Exploring a minibinder for an acyl-CoA thioesterase

The target is an acyl-CoA thioesterase from Xanthobacter tagetidis.

Target sequence: MERAQDSAGAPEPGAPVSLDIKVRFSDLDASGHLNNANIVKYIEEARILYYKTVTGMAIPRDLDHWVLAEILVSYRAVGRFDDDIRITIKVPWIKRSSAGWAFTLTRLADGALIAEGSGVHVHVDQATGRGSAIPDRWRQAILDHEGIATGAPAG

Starting binder: DDDDDLVLFVDDNHIRLRLRLKKKSAEVETPNLKVEIEYNPKTREVRIRVRPTAPARLDPTIEYDPAEGVVRVDVSLSPVAS

This is the structural model for those sequences.
Amino acid sequence: MERAQDSAGAPEPGAPVSLDIKVRFSDLDASGHLNNANIVKYIEEARILYYKTVTGMAIPRDLDHWVLAEILVSYRAVGRFDDDIRITIKVPWIKRSSAGWAFTLTRLADGALIAEGSGVHVHVDQATGRGSAIPDRWRQAILDHEGIATGAPAG
Amino acid sequence: DDDDDLVLFVDDNHIRLRLRLKKKSAEVETPNLKVEIEYNPKTREVRIRVRPTAPARLDPTIEYDPAEGVVRVDVSLSPVAS
Repeated sequence: MERAQDSAGAPEPGAPVSLDIKVRFSDLDASGHLNNANIVKYIEEARILYYKTVTGMAIPRDLDHWVLAEILVSYRAVGRFDDDIRITIKVPWIKRSSAGWAFTLTRLADGALIAEGSGVHVHVDQATGRGSAIPDRWRQAILDHEGIATGAPAG
Repeated sequence: DDDDDLVLFVDDNHIRLRLRLKKKSAEVETPNLKVEIEYNPKTREVRIRVRPTAPARLDPTIEYDPAEGVVRVDVSLSPVAS
């Protein structure tokens, strides 16, 4: 890891977390294109990176608290072997027990939008499976990173 | 073609389906899981929404085969740890 050289200071607040993935031969479908099943996997890798870098969650242990409530993926263009794909992900909103995610997948070579979408994950009590409050430390880290102002006091 | 095999397998926690894109859309719902597929032939975009009816571990696999003009979706749920 390179030493942070920056008298200019910390990374920009609110910058989307990005992960670059090269499309491998094993990621292709029978037609020779990126298998769209891997697009969901790439999104999950980006979400895990967000958890690690923004909130400091212990991976994989802390992932068990998060369950998917909804995912919407719009497939816009076909990925190809050896493409470099940038997945960007951010959290446009966060509630007591749930958080909304927005993501895009872009081919670096030509800027083509491969896929985009959103999702909702819920923090749960593992014993009951019911939604539970997002721990304050993770919640605050997400709020600070995304620059989200809470409009009303939480109950 | 009459062999549009829209649903290949369904139970409460598992949907496996194949949609020919000329049908443009499909929706399959079980007590625990809903899958919606929309295809826009003008833009050639496939939109897939997967939603458990309650929080659950979700393992979606989506395969878009433009040469055959189909989408295959295989989604299963696991209970949150108990």

Every structure and binding outcome described here is a computer prediction, not a measurement.

Q: What do the replacements P55V, A56Y and R57E do to the starting design? The binder's loop residues Pro55 and Ala56 graze the target's Val124 and Val67, respectively, while Arg57, on strand 6, forms a salt bridge with the target's Asp64.

A: The predicted effect is negative, and the mutant has no reliable placement on the target. Putting an acid where Arg57 faced another acid may contribute, though the loop changed too.

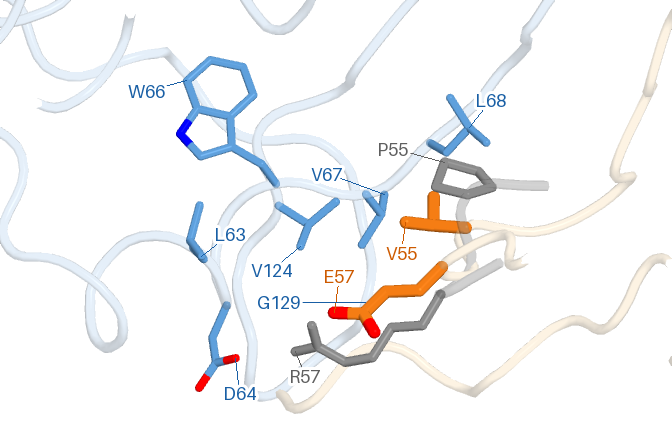
P55V and R57E laid onto the earlier pose near the target's Asp64, Val67 and Val124, with old side chains gray, new ones orange and target residues blue. Here and below, any dashes link polar atoms that lie close in one sampled model; a bond that most other predictions lack is treated as absent in the text.

Q: How does the starting design respond to L58F, I62V and A81D? On strand 6, Leu58 rests on the target's Leu68, while Ile62 makes a backbone hydrogen bond with its Ala37 and lies against Val40 and Tyr75. Ala81, in the tail, brushes the target's Gln126.

A: The predicted effect is neutral, so the starting design stays. Phe58 additionally reaches the target's Ile71, but the shorter Val62 makes only glancing contact and Asp81 none that lasts. Gain and loss may cancel.

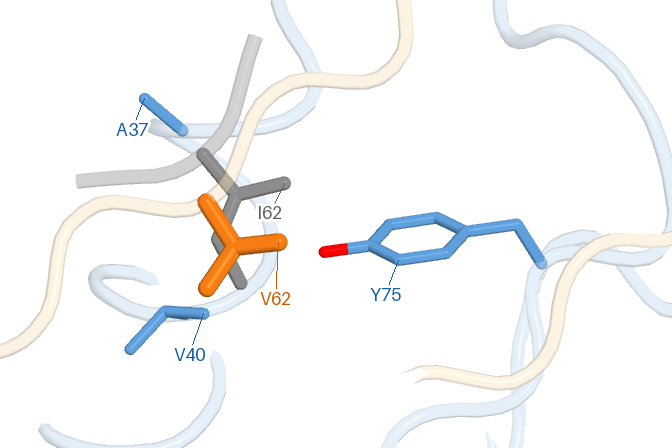
I62V beside the target's Ala37, Val40 and Tyr75.

Q: What about I48V with E63T? Ile48, on strand 5, skims the target's Ile71 and Leu72, and Glu63, on strand 6, skims its Asn35.

A: The predicted effect is strongly positive, and both replacements are kept. Val48 forms a backbone hydrogen bond with the target's Val73, and the binder's Ala56 forms one with Leu68. Thr63 touches only lightly. Closer pairing with the target's strand is a plausible reason, although neither replacement is tested alone.

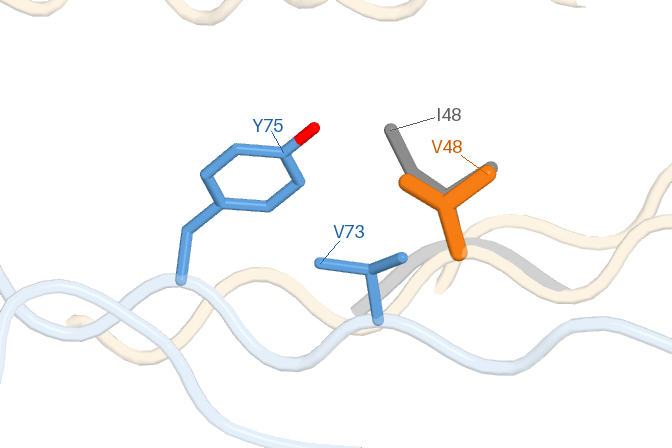
I48V near the target's Val73 and Tyr75.

Q: What happens when P52A, P55L and T63D are added? Pro52, on strand 5, and Pro55, in the loop, both lean on the target's Ala69, with Pro55 also meeting Val122. Thr63 grazes the target's Asn35, Asn36 and Ala37.

A: A large positive effect is predicted, making this the best design so far. Ala52 hydrogen-bonds through its backbone to the target's Ala69, perhaps because alanine has the amide hydrogen that proline lacks. Leu55 spreads over the target's Val122, Val124 and Arg130, and Asp63 settles on Ala37. These gains appear to outweigh losses that include Ala56's backbone bond.

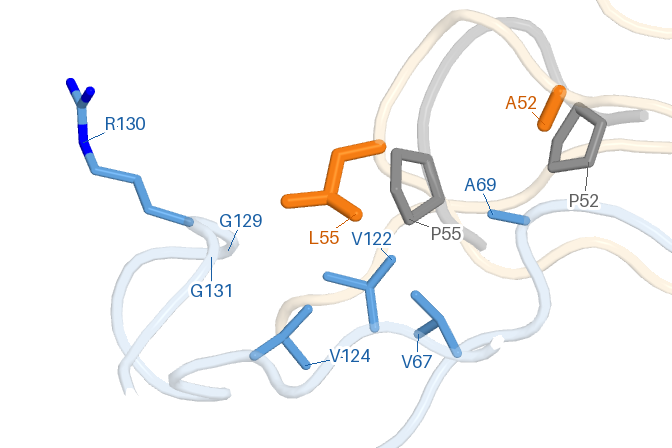
P55L and P52A with the target's Ala69, Val122, Val124 and Arg130.

Q: How does strand 6 take R57Y, I62F and Y64D? Arg57 now hydrogen-bonds to the backbone of the target's Asp64 and lies on Val67. Ile62 contacts the target's Val40 and Tyr75, while Tyr64 bonds through its backbone to Asn36 and also rests on Tyr75.

A: The predicted effect is strongly negative, with no trustworthy pose. Altering anchors at both ends of the strand may be too disruptive, but no single replacement can be blamed.

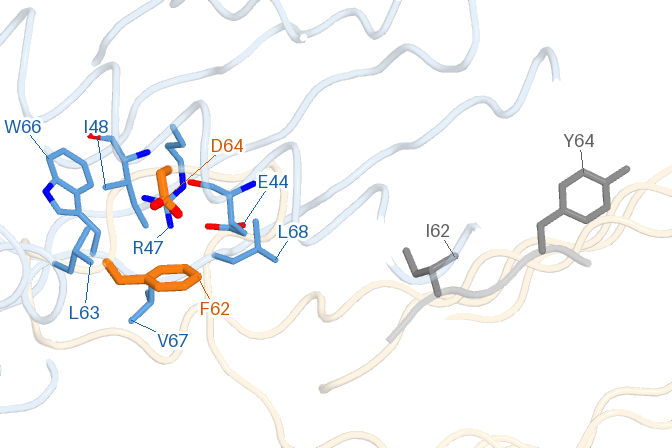
I62F and Y64D laid onto the earlier pose, with the target's Glu44, Arg47, Trp66 and Leu68.

Q: What follows from E45W, L55G and S82L? Glu45, on strand 5, hydrogen-bonds to the target's Ser74 and touches Arg76. Leu55 covers the target's Val122, Val124 and Arg130, and the terminal Ser82 grazes its Gln126.

A: This mutant has a negative predicted effect and is dropped. Trp45 retains only Arg76, Leu82 remains peripheral, and Gly55 merely brushes the target's Gly129. Uncovering the nonpolar patch beneath Leu55 is a likely cost.

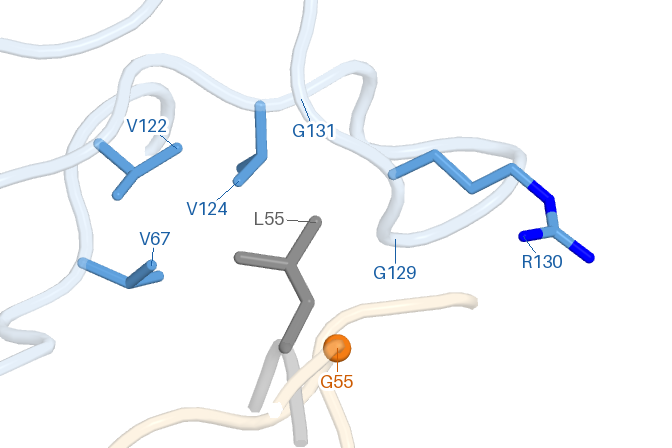
L55G beside the target's Val122, Val124, Gly129 and Arg130.

Q: Consider A52W and Y64F. Ala52 pairs with the backbone of the target's Ala69, and Tyr64 engages its Asn36 and Tyr75. What changes?

A: The prediction is a large negative effect. Yet Trp52 keeps its backbone bond and adds contact with the target's Leu68, while Phe64 keeps tyrosine's partners. The contacts do not explain the decline.

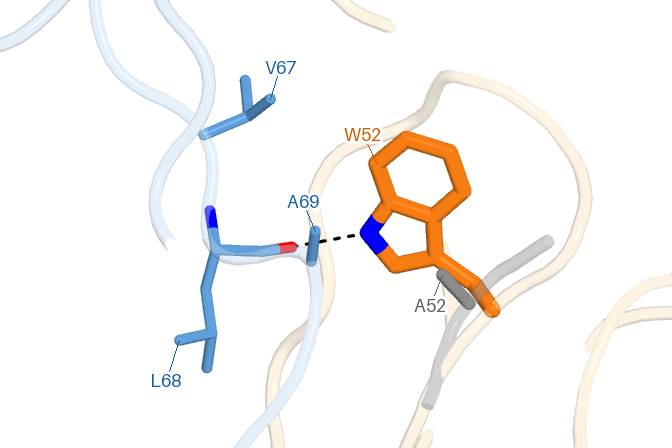
A52W next to the target's Val67, Leu68 and Ala69.

Q: What comes of L8A, A56G and L58M? Leu8, on strand 1, has no lasting target contact. Ala56 grazes the target's Val67 and Leu68, and Leu58 rests on that same Leu68.

A: The predicted effect is positive, and this becomes the best design so far. Met58 reaches the target's Ala69 as well as Leu68, while contacts at positions 8 and 56 are unchanged. A flexible nonpolar chain may fit better here, though the other replacements could help through the binder's own shape.

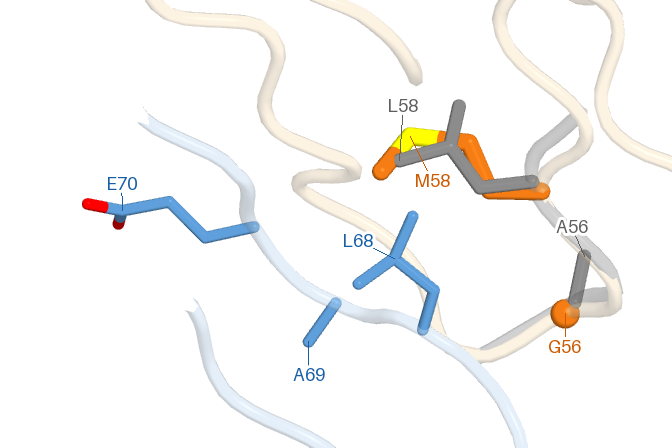
L58M and A56G near the target's Leu68, Ala69 and Glu70.

Q: How do V46A, R47P and Y64D fare? On strand 5, Val46 pairs with the backbone of the target's Tyr75 and nestles against it, while Arg47 lies across its Leu72 and Ser74. Tyr64 meets Asn36 and Tyr75 from the neighboring strand.

A: Their predicted effect is negative. Ala46 loses steady contact and Pro47 hardly engages, although the binder's new Asp64 keeps its partners and adds a hydrogen bond to Asn36. Proline suits strands poorly and may loosen this end of the pairing.

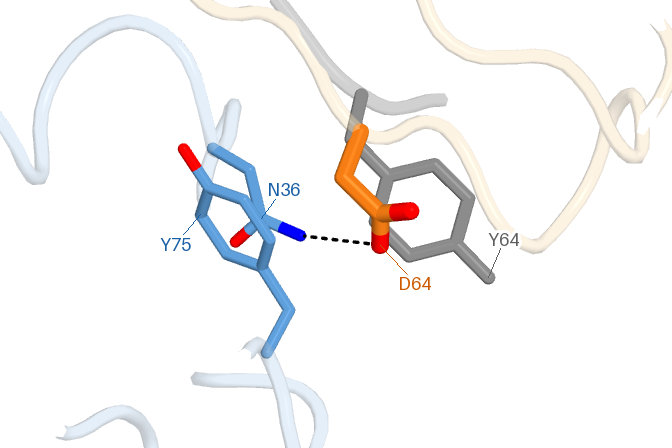
Y64D with the target's Asn36 and Tyr75.

Q: What do V50T, R51S and R57K bring? On strand 5, Val50 pairs with the backbone of the target's Ile71, and Arg51 leans on its Glu70. Arg57 contacts the target's Asp64 and Val67.

A: The predicted effect is negligible, and the mutant is not kept. Thr50, branched like valine, preserves the backbone bond, and Ser51 still meets Glu70. Lys57 loses the bond to Asp64, which suggests that this bond is dispensable here.

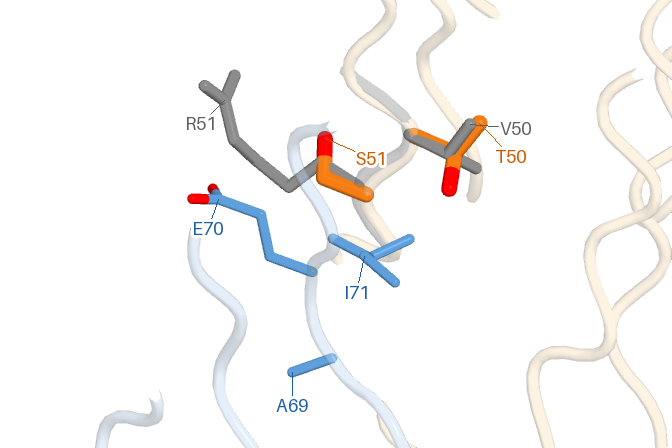
V50T and R51S alongside the target's Ala69, Glu70 and Ile71.

Q: And V50N, A52F and Y64W? Val50 and Ala52 pair with the target's Ile71 and Ala69, respectively, while Tyr64 sits by its Asn36 and Tyr75.

A: Here the predicted effect is strongly negative. Asn50 bonds to the target's Ala69 and Leu68 instead of Ile71, and Phe52 gives up its backbone bond and rests on Val67. Trp64 keeps tyrosine's partners. The strands appear to slip out of their earlier alignment, possibly because asparagine favors strands less than valine does.

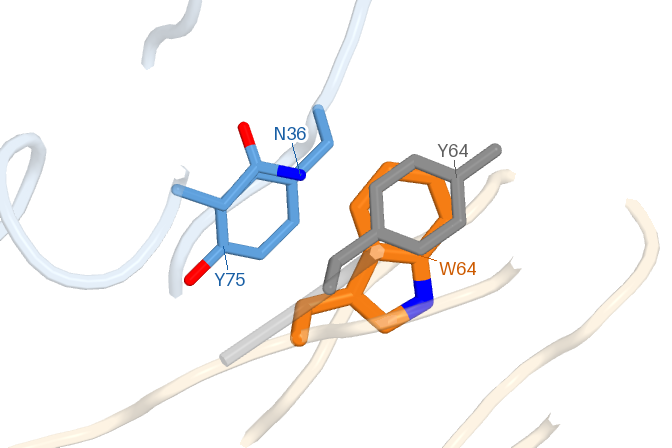
Y64W by the target's Asn36 and Tyr75.

Q: What results from E45A, V50N and D63I? Glu45 contacts the target's Ser74 and Arg76, Val50 pairs with its Ile71, and Asp63 rests on its Ala37.

A: A large negative effect is predicted. Ala45 retains Ser74 and Ile63 retains Ala37, but Asn50 pairs with Ala69, and the binder's Val46 moves from Tyr75 to Val73. The pairing has slid by two residues. Both V50N mutants slip, which casts suspicion on asparagine without isolating it.

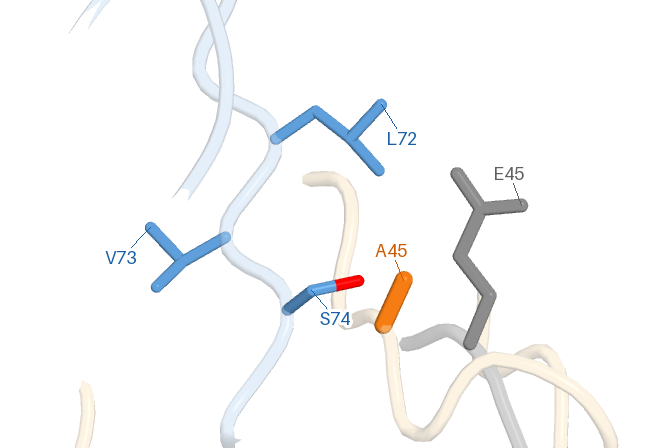
E45A, with the old binder laid onto the new pose, near the target's Leu72, Val73 and Ser74.

Q: What is the effect of R49K and M58Q? Arg49, on strand 5, forms a salt bridge with the target's Glu70 and lies on Leu72. Met58 covers the target's Leu68 and Ala69.

A: It is predicted to be negative, and the pose moves. Lys49 touches Glu70 without the salt bridge, while Gln58 ends up on the target's Val67. A polar amide may suit the Leu68 surface poorly, though the lysine could share responsibility.

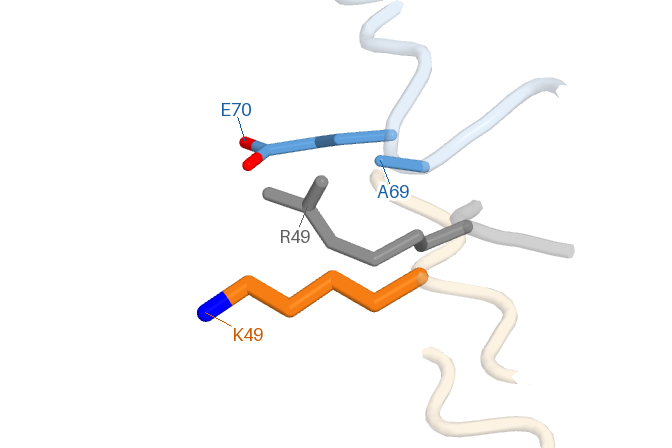
R49K, with the old binder laid onto the new pose, near the target's Ala69 and Glu70.

Q: Where do E45Y, V46G and L55Y lead? Glu45 meets the target's Ser74 and Arg76, Val46 pairs with its Tyr75, and Leu55 covers its Val122, Val124 and Arg130.

A: The predicted effect is neutral, leaving the best design so far in place. Tyr45 rests on Arg76, Gly46 keeps the backbone bond, and Tyr55 lies over the target's Arg130 and Gly131. Backbone pairing may matter more than the side chain at 46, and a large residue at 55 seems able to find another resting place.

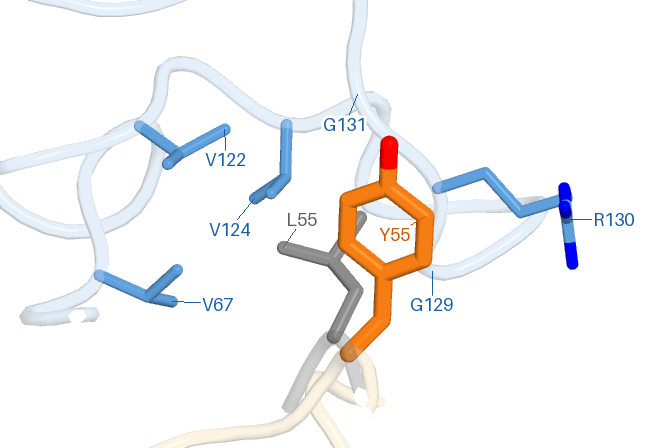
L55Y among the target's Val122, Val124, Arg130 and Gly131.

Q: How about R44T, R49E and D65F? Arg44, on strand 5, grazes the target's Tyr75, and Arg49 bridges to its Glu70. Asp65, on strand 6, sits near the target's similarly charged Asp29.

A: Little net effect is predicted, so nothing is carried forward. Glu49 now faces a like charge but still lies on the target's Leu72, Phe65 removes the like-charge pairing with Asp29, and Thr44 touches only lightly. The charge changes may offset each other, or these charges may matter little.

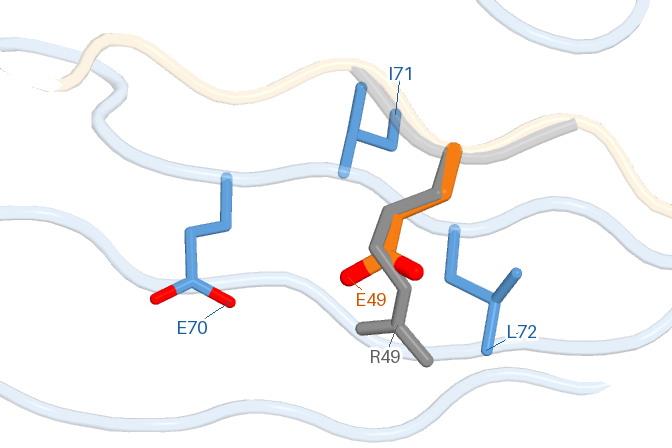
R49E beside the target's Glu70, Ile71 and Leu72.

Q: What do E45V and R49H do? Glu45 engages the target's Ser74 and Arg76, and Arg49 its Glu70 and Leu72.

A: The predicted effect is again neutral, and neither is kept. Val45 retains Arg76, while His49 hydrogen-bonds to Glu70 and still covers Leu72. The salt bridge therefore seems replaceable.

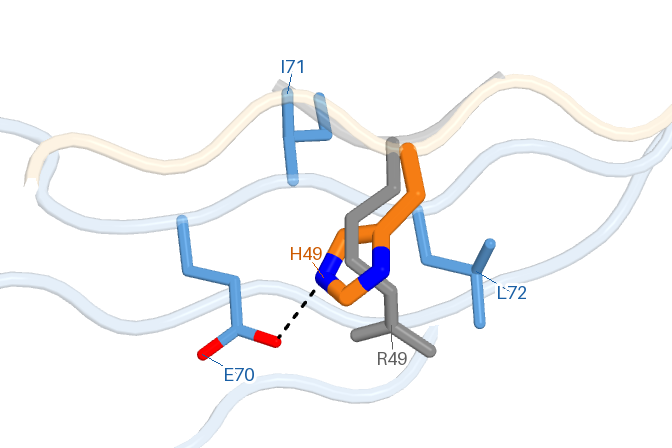
R49H with the target's Glu70, Ile71 and Leu72.

The best design overall carries L8A, I48V, P52A, P55L, A56G, L58M and E63D. It is predicted to be far better than the start, with a confidently modelled interface.

Final binder: DDDDDLVAFVDDNHIRLRLRLKKKSAEVETPNLKVEIEYNPKTREVRVRVRATALGRMDPTIDYDPAEGVVRVDVSLSPVAS

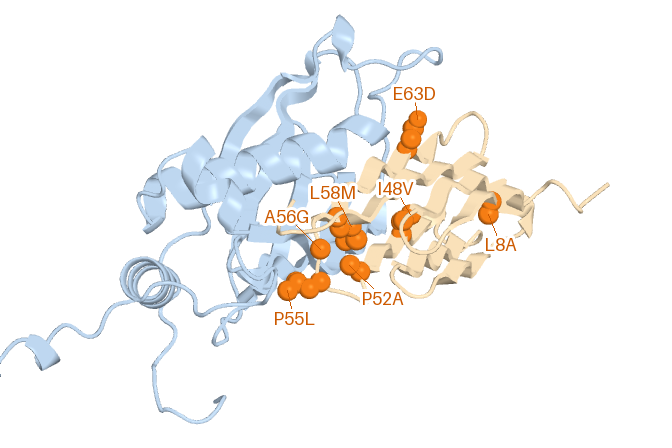
The final complex, with the target pale blue, the binder pale orange and side chains that differ from the start as orange spheres.

For this target, the predictions favor a binder strand whose positions 46, 48, 50 and 52 pair with the backbone of the target's Tyr75, Val73, Ile71 and Ala69. Valine suits 48, valine or threonine suits 50, and alanine suits 52. They also favor a large side chain at 55 near the target's Val122, Val124 and Arg130, a nonpolar one at 58 on Leu68, and Ile62 and Tyr64 against Tyr75. Positions 45 and 49 tolerate more variety, and contact with the target's Leu72 may matter more at 49 than charge does.

Although each was tested only alongside other replacements, the predictions argue against proline at 47, asparagine at 50, aromatic rings at 52, glycine at 55, glutamate at 57, glutamine at 58 and replacing Tyr64.